User: The target is tRNA 2-thiouridine synthesizing protein A (TusA) from Nitrososphaerota.

Target sequence: MKLMTEDLNISQILDQKGLLCPLPIINTAKEISKLSSGQILKVIATDPGAPIDFEGWAHTTGNILLESTVEETSPKTFVFHIQKK

Starting minibinder: SVVAMVRRVRAGEGSIDQRAFMQAVEEEAERAGTPEEVFRFVEAAYEELRRDPRLSQVAFYASLAVRYYRGTPETITRAEFIQQIKSFIDVL

The predicted pose of the binder on its target:
């Protein structure tokens, strides 16, 4: 069962601010490979393409994108909570 | 070749080893002489890959490489691009 964002037990945080495609995805794939099934990775990115990339990545790999949100910082910060399948 | 391998799979030849496929892509990219040759190779591979849903993970990573190169062609070196291909292999 997926966790709601306010109840998430984050196993790892991956800061990808300032990095552009494909680095946030590659680094996310590396970090999530270190997790166990069900564990949650929080990813922080500023690449404008990140929301689309993470949606496609999660769909393709079978990992679960529990949350995709935007913080109105400068530049905008995208936050993803991804559960390892 | 990479393109020939993808075409065999699309013609009904069982499964594909995604890691071995991406390693073949890396090897061909390392033999390319110019950044434009690397780009054309990756783009051709992507076009073949995206036609087969069984290759969706490999196609996704190839699509990222194509988009990155098209978006920043003057800012990426051949070595950096090949390193990205190697990084895709590491996460398959």
């Amino acid at each position: 069962m997926k966790l709601m964002t306010e109840d998430l037990n984050i196993s790892q945080i991956l800061d990808q601010k300032g990095l552009l495609c494909p680095l946030p995805i590659i680094n996310t794939a590396k970090e999530i490979s270190k997790l166990s099934s069900g564990q949650i990775l929080k990813v922080i990115a500023t690449d404008p393409g990140a929301p689309i990339d993470f949606e496609g990545w999660a769909h393709t790999t079978g990992n679960i994108l529990l949350e995709s949100t935007v913080e109105e910082t400068s530049p905008k910060t995208f936050v993803f909570h991804i559960q390892k399948k | 070749s990479v393109v020939a391998m993808v075409r065999r799979v699309r013609a009904g030849e069982g499964s594909i080893d995604q890691r071995a496929f991406m390693q073949a892509v890396e090897e061909e990219a390392e033999r390319a002489g110019t950044p434009e040759e690397v780009f054309r190779f990756v783009e051709a591979a992507y076009e073949e890959l995206r036609r087969d849903p069984r290759l969706s993970q490999v196609a996704f990573y190839a699509s990222l490489a194509v988009r990155y190169y098209r978006g920043t062609p003057e800012t990426i070196t051949r070595a950096e691009f090949i390193q990205q291909i190697k990084s895709f292999i590491d996460v398959l």

Every structure and binding effect discussed here is predicted by computation, not measured.

What happens with methionine in place of the binder's Tyr68 and arginine in place of its Pro73?

Advisor: Predicted affinity decreases, so the start remains the working design. Tyr68 sits in helix 4 and Pro73 in a loop. Neither design is placed reliably on the target, so contacts cannot explain the difference.

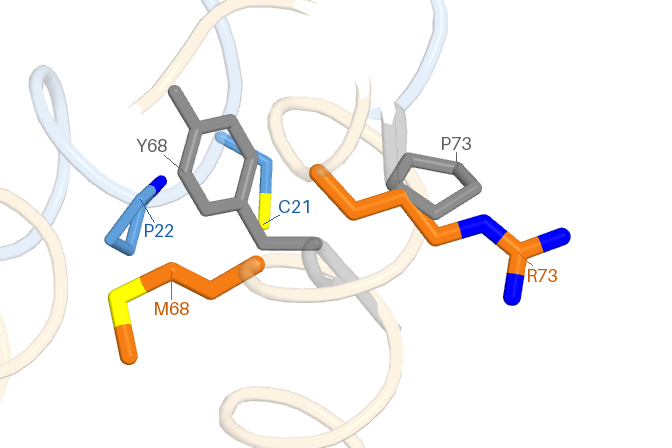
Met68 and Arg73 with target Cys21 and Pro22, showing old side chains in gray, new ones in orange and target residues in blue. Here and below, any dashes link polar atoms that lie close in one sampled model; the text goes by what most predictions agree on, which may be fewer bonds.

User: What about tryptophan in place of Ser87 and aspartate in place of Val91?

Advisor: This variant underperforms in silico. It adds bulk and a negative charge to helix 5, with no dependable binding geometry before or after.

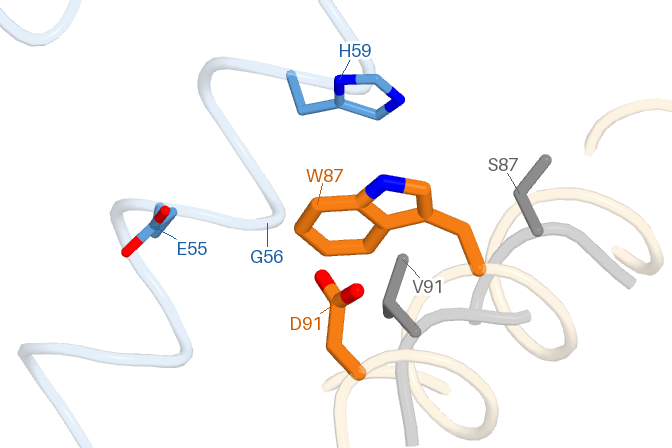
Trp87 and Asp91 with target Glu55, Gly56 and His59, the old binder overlaid on the new pose.

User: Isoleucine in place of Ala24, with histidine in place of Gln84?

Advisor: The pair is expected to hurt. Helix 2 gains a branched hydrophobic group and helix 5 trades an amide for a ring, but their contacts are uncertain.

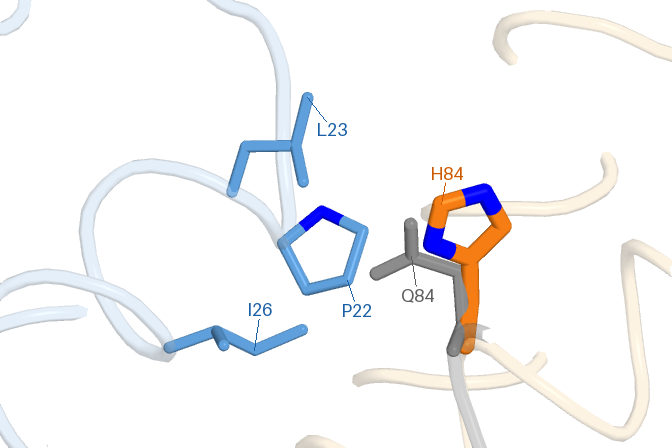
His84 with target Pro22, Leu23 and Ile26.

User: Phenylalanine in place of Gln57, with methionine in place of Tyr68?

Advisor: The modelled interaction gets weaker. Both swaps remove polar groups from helix 4, and the docking stays unresolved. Met68 again has a partner, so its own effect is unknown.

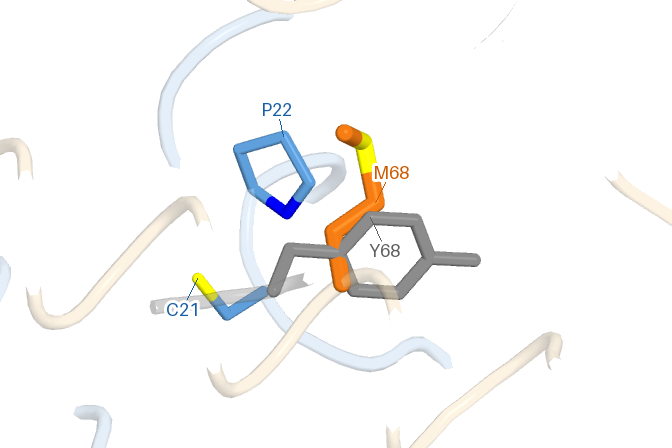
Met68 with target Cys21 and Pro22.

User: How about valine in place of Arg67 and methionine in place of Phe88?

Advisor: Predicted affinity decreases. Helix 4 loses a positive charge and helix 5 an aromatic ring, with no trustworthy interface to show which matters.

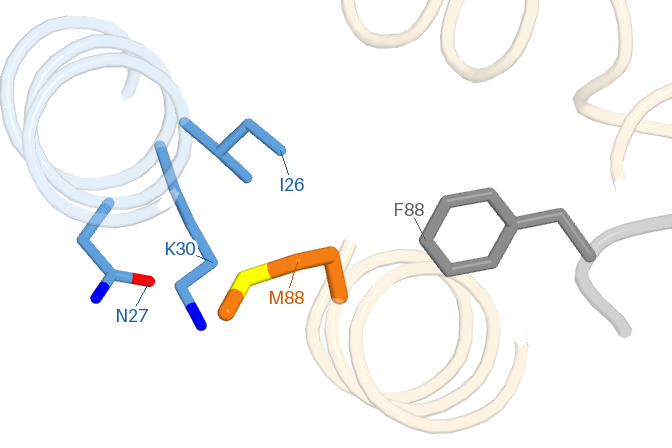
Met88 with target Ile26, Asn27 and Lys30, the old binder overlaid on the new pose.

User: Valine in place of Gln57, plus alanine in place of Leu64?

Advisor: Together they are expected to hurt. Both shorten side chains on helix 4, and where the binder sits remains unclear.

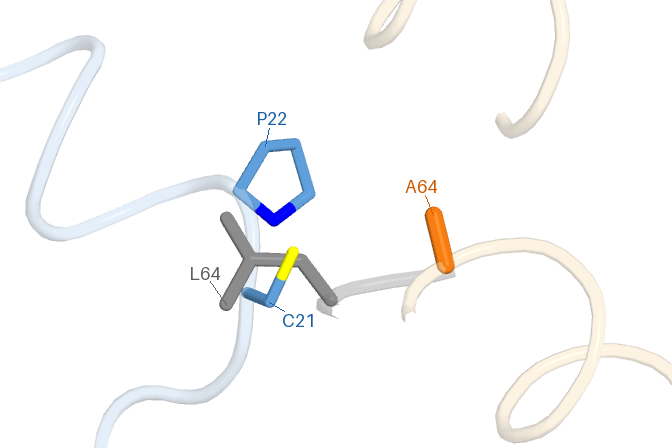
Ala64 with target Cys21 and Pro22, the old binder overlaid on the new pose.

User: And isoleucine in place of Leu64, with lysine in place of Arg67?

Advisor: The variant underperforms in silico. These helix 4 swaps preserve hydrophobicity and charge while altering shape, but the placement is too uncertain to offer a reason.

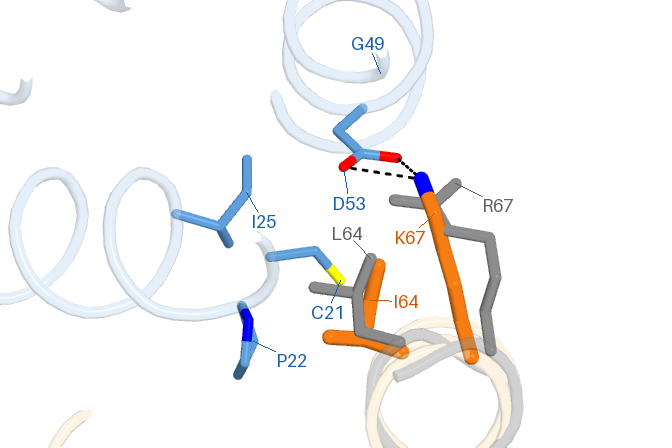
Ile64 and Lys67 with target Cys21, Pro22, Ile25 and Asp53.

User: Asparagine in place of Phe60, with leucine in place of Phe88?

Advisor: The modelled interaction weakens. Helices 4 and 5 each give up an aromatic ring, and no credible binding mode emerges.

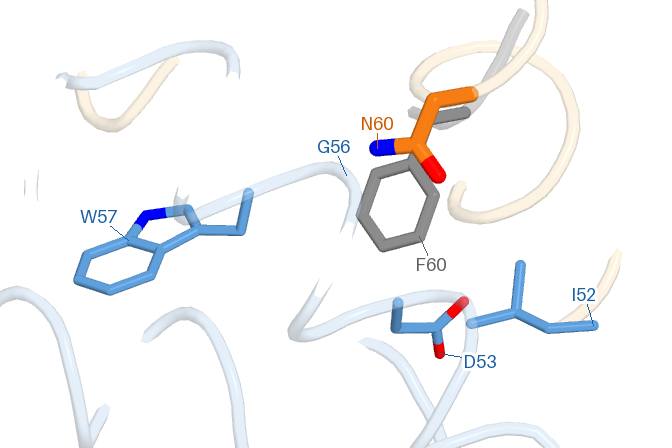
Asn60 with target Ile52, Asp53, Gly56 and Trp57, the old binder overlaid on the new pose.

User: What does glutamate in place of Phe60 do alone?

Advisor: It decreases predicted affinity. This helix 4 position may prefer a hydrophobic ring to a polar group, which would also fit the asparagine variant, though neither provides reliable contacts.

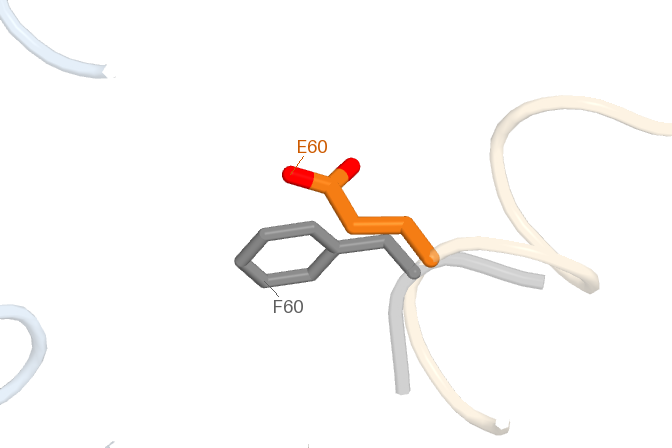
Glutamate in place of Phe60, the old binder overlaid on the new pose.

User: Asparagine in place of Phe60, now with tryptophan in place of Tyr61?

Advisor: This combination is expected to hurt. Helix 4 loses one ring while its neighbour grows, and the binder's orientation is still in doubt.

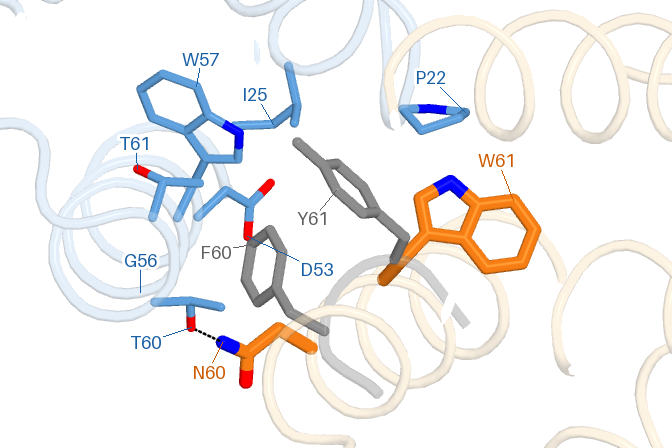
Asn60 and Trp61 with target residues including Asp53, Gly56, Trp57 and Thr60.

User: Tryptophan in place of Ser87 by itself?

Advisor: It underperforms the start in silico, leaving the working design unchanged. A large ring may suit this helix 5 site less than a small hydroxyl, but there are no firm contacts to confirm that.

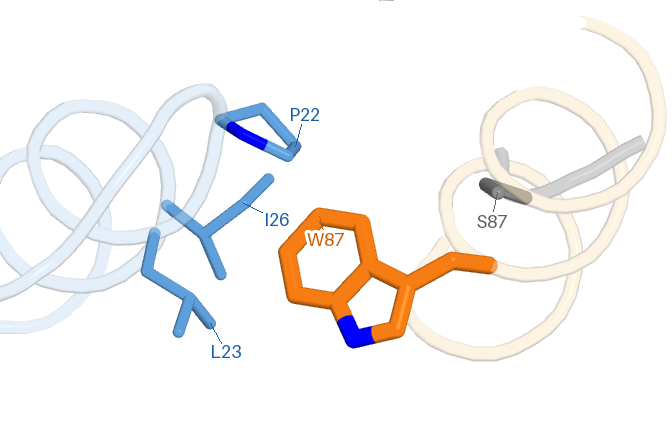
Trp87 with target Pro22, Leu23 and Ile26, the old binder overlaid on the new pose.

User: Leucine in place of Ala65, with glycine in place of Tyr68?

Advisor: Predicted affinity increases greatly, and this becomes the working design. The binder now takes a well-defined position on the target. On helix 4, Gly68 just grazes the target's loop residues Cys21 and Pro22, while Leu65 makes no consistent target contact.

Removing the tyrosine ring may let the helix approach that loop, where methionine might still be too bulky. Leucine may instead support the binder's own fold. The swaps arrive together, so neither can take the credit alone.

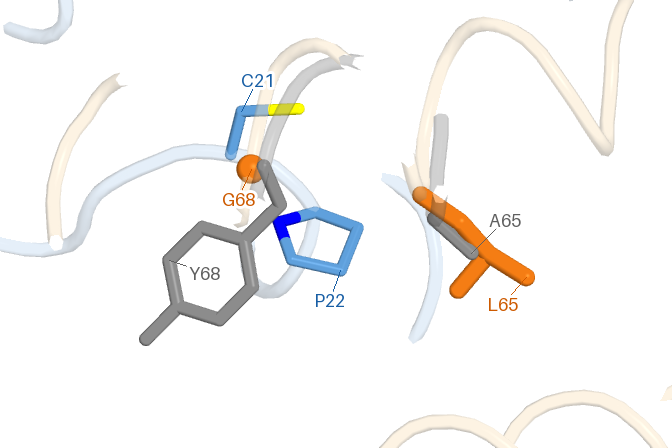
Gly68 and Leu65 with target Cys21 and Pro22.

User: What about leucine in place of Phe21?

Advisor: The modelled interaction gets stronger, and Leu21 joins the working design. Neither side chain at this helix 2 position keeps contact with the target. Elsewhere, binder Tyr61 gains a hydrogen bond to target Trp57 while losing its packing against target Thr60, and binder Ser87 gains a hydrogen bond to target Lys30. The smaller residue plausibly lets the binder's helices settle differently, adjusting the interface indirectly.

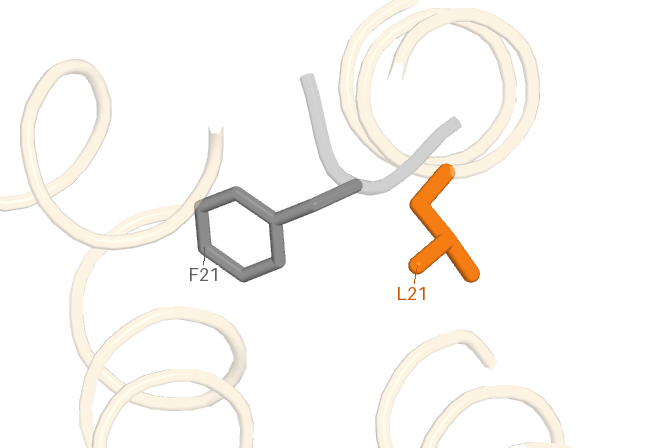
Leucine in place of the binder's Phe21.

User: Phenylalanine in place of Tyr61?

Advisor: The swap is expected to hurt, so tyrosine stays. Both rings rest against target Trp57 from helix 4, but only tyrosine also forms a hydrogen bond with it. Since the residues differ by just a hydroxyl, that lost bond is the likely cause.

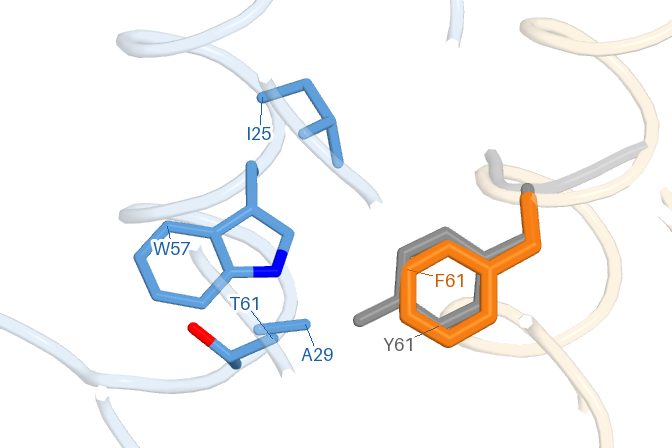
Phe61 with target Ile25, Ala29, Trp57 and Thr61.

User: Tyrosine in place of Leu64, with lysine in place of Phe88?

Advisor: Predicted affinity decreases sharply, and neither swap is kept. In the working design, Leu64 on helix 4 nestles against target Cys21, Ile25 and Asp53, while Phe88 on helix 5 covers target Pro22 and Ile26. The variant no longer docks reliably. Tyrosine may crowd its site, and lysine may bring a charge onto a nonpolar patch, but their effects cannot be separated.

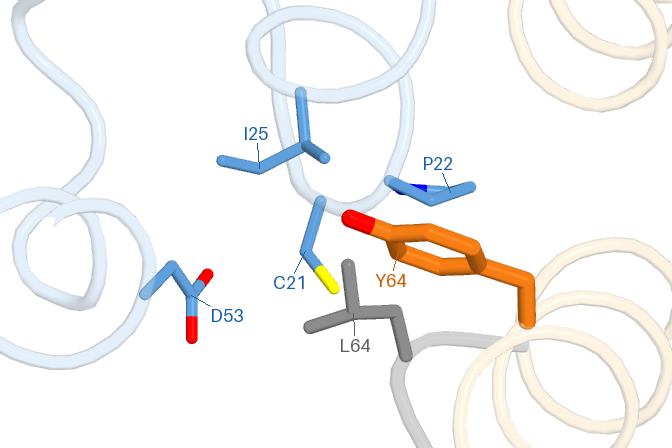
Tyr64 with target Cys21, Pro22, Ile25 and Asp53, the variant overlaid on the earlier design's pose.

User: Valine in place of Phe88?

Advisor: Predicted affinity is essentially unchanged, and the working design retains Phe88. Valine still meets target Ile26 but no longer reaches target Pro22, and binder Gln84 also loses its packing against Ile26. Those losses cost little, suggesting that a smaller hydrophobic residue can suffice here.

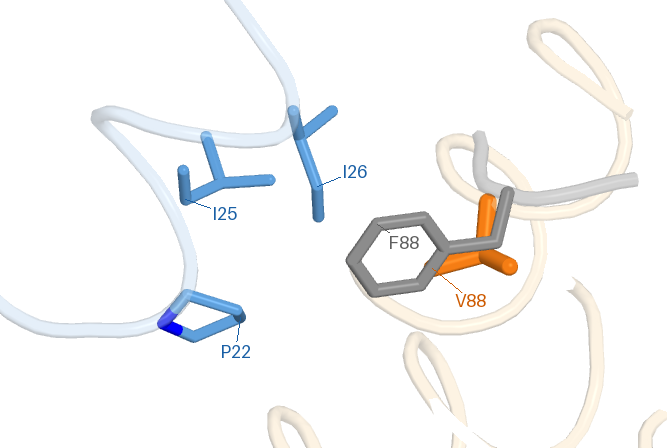
Val88 with target Pro22, Ile25 and Ile26.

User: Methionine in place of Gln57, with phenylalanine in place of Arg67?

Advisor: The modelled interaction gets much weaker, so both helix 4 swaps are dropped. Beforehand, Gln57 only brushes target Thr60 and Thr61, whereas Arg67 forms a salt bridge with target Asp53. Afterwards the binder has no dependable placement. Losing the charge pair is a plausible cause, although Met57 may contribute.

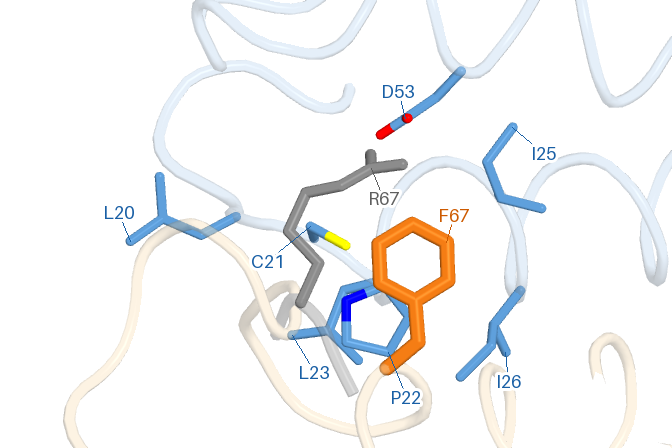
Phe67 with target residues including Cys21, Pro22 and Asp53, the variant overlaid on the earlier design's pose.

User: Which design ranks highest overall, and what does this target want from a binder?

Advisor: The top design has leucine in place of Phe21, leucine in place of Ala65 and glycine in place of Tyr68. It far outperforms the start in silico, with a confidently modelled interface.

Final sequence: SVVAMVRRVRAGEGSIDQRALMQAVEEEAERAGTPEEVFRFVEAAYEELRRDPRLSQVAFYASLLVRGYRGTPETITRAEFIQQIKSFIDVL

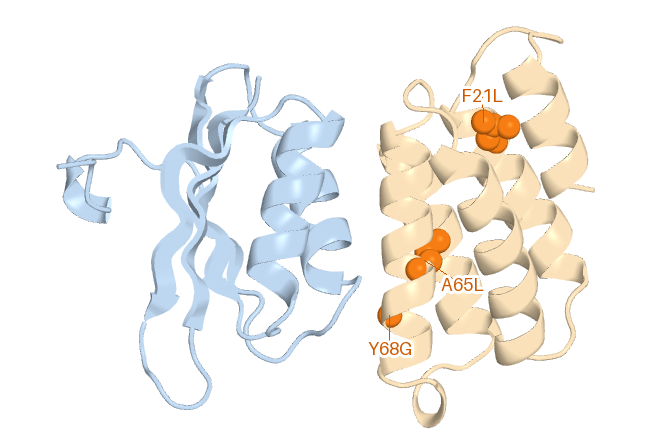
The whole final complex, with the target pale blue, the binder pale orange and side chains that differ from the start as orange spheres.

The predictions favor hydrophobic packing from binder helices 4 and 5, supported by specific polar contacts. On helix 4, they favor an aromatic Phe60 against target Asp53, Gly56, Trp57 and Thr60, and Tyr61 with its hydroxyl bonded to target Trp57. An aliphatic Leu64 fits against target Cys21, Ile25 and Asp53, and a positive Arg67 pairs with that aspartate.

On helix 5, Gln84 and Phe88 lie against target Pro22 and Ile26, with valine tolerated at 88. A small, polar Ser87 touches target Ile26 and hydrogen-bonds to target Lys30, while a hydrophobic Val91 meets target Ala29 and Lys30. Beyond these contacts, the predictions favor the binder's Leu21, and Gly68 together with Leu65.

They disfavor removing the hydroxyl of binder Tyr61 and, in the starting design, glutamate at 60 or tryptophan at 87. The largest predicted losses come from Tyr64 with Lys88 and from Met57 with Phe67, each assessed only as a pair.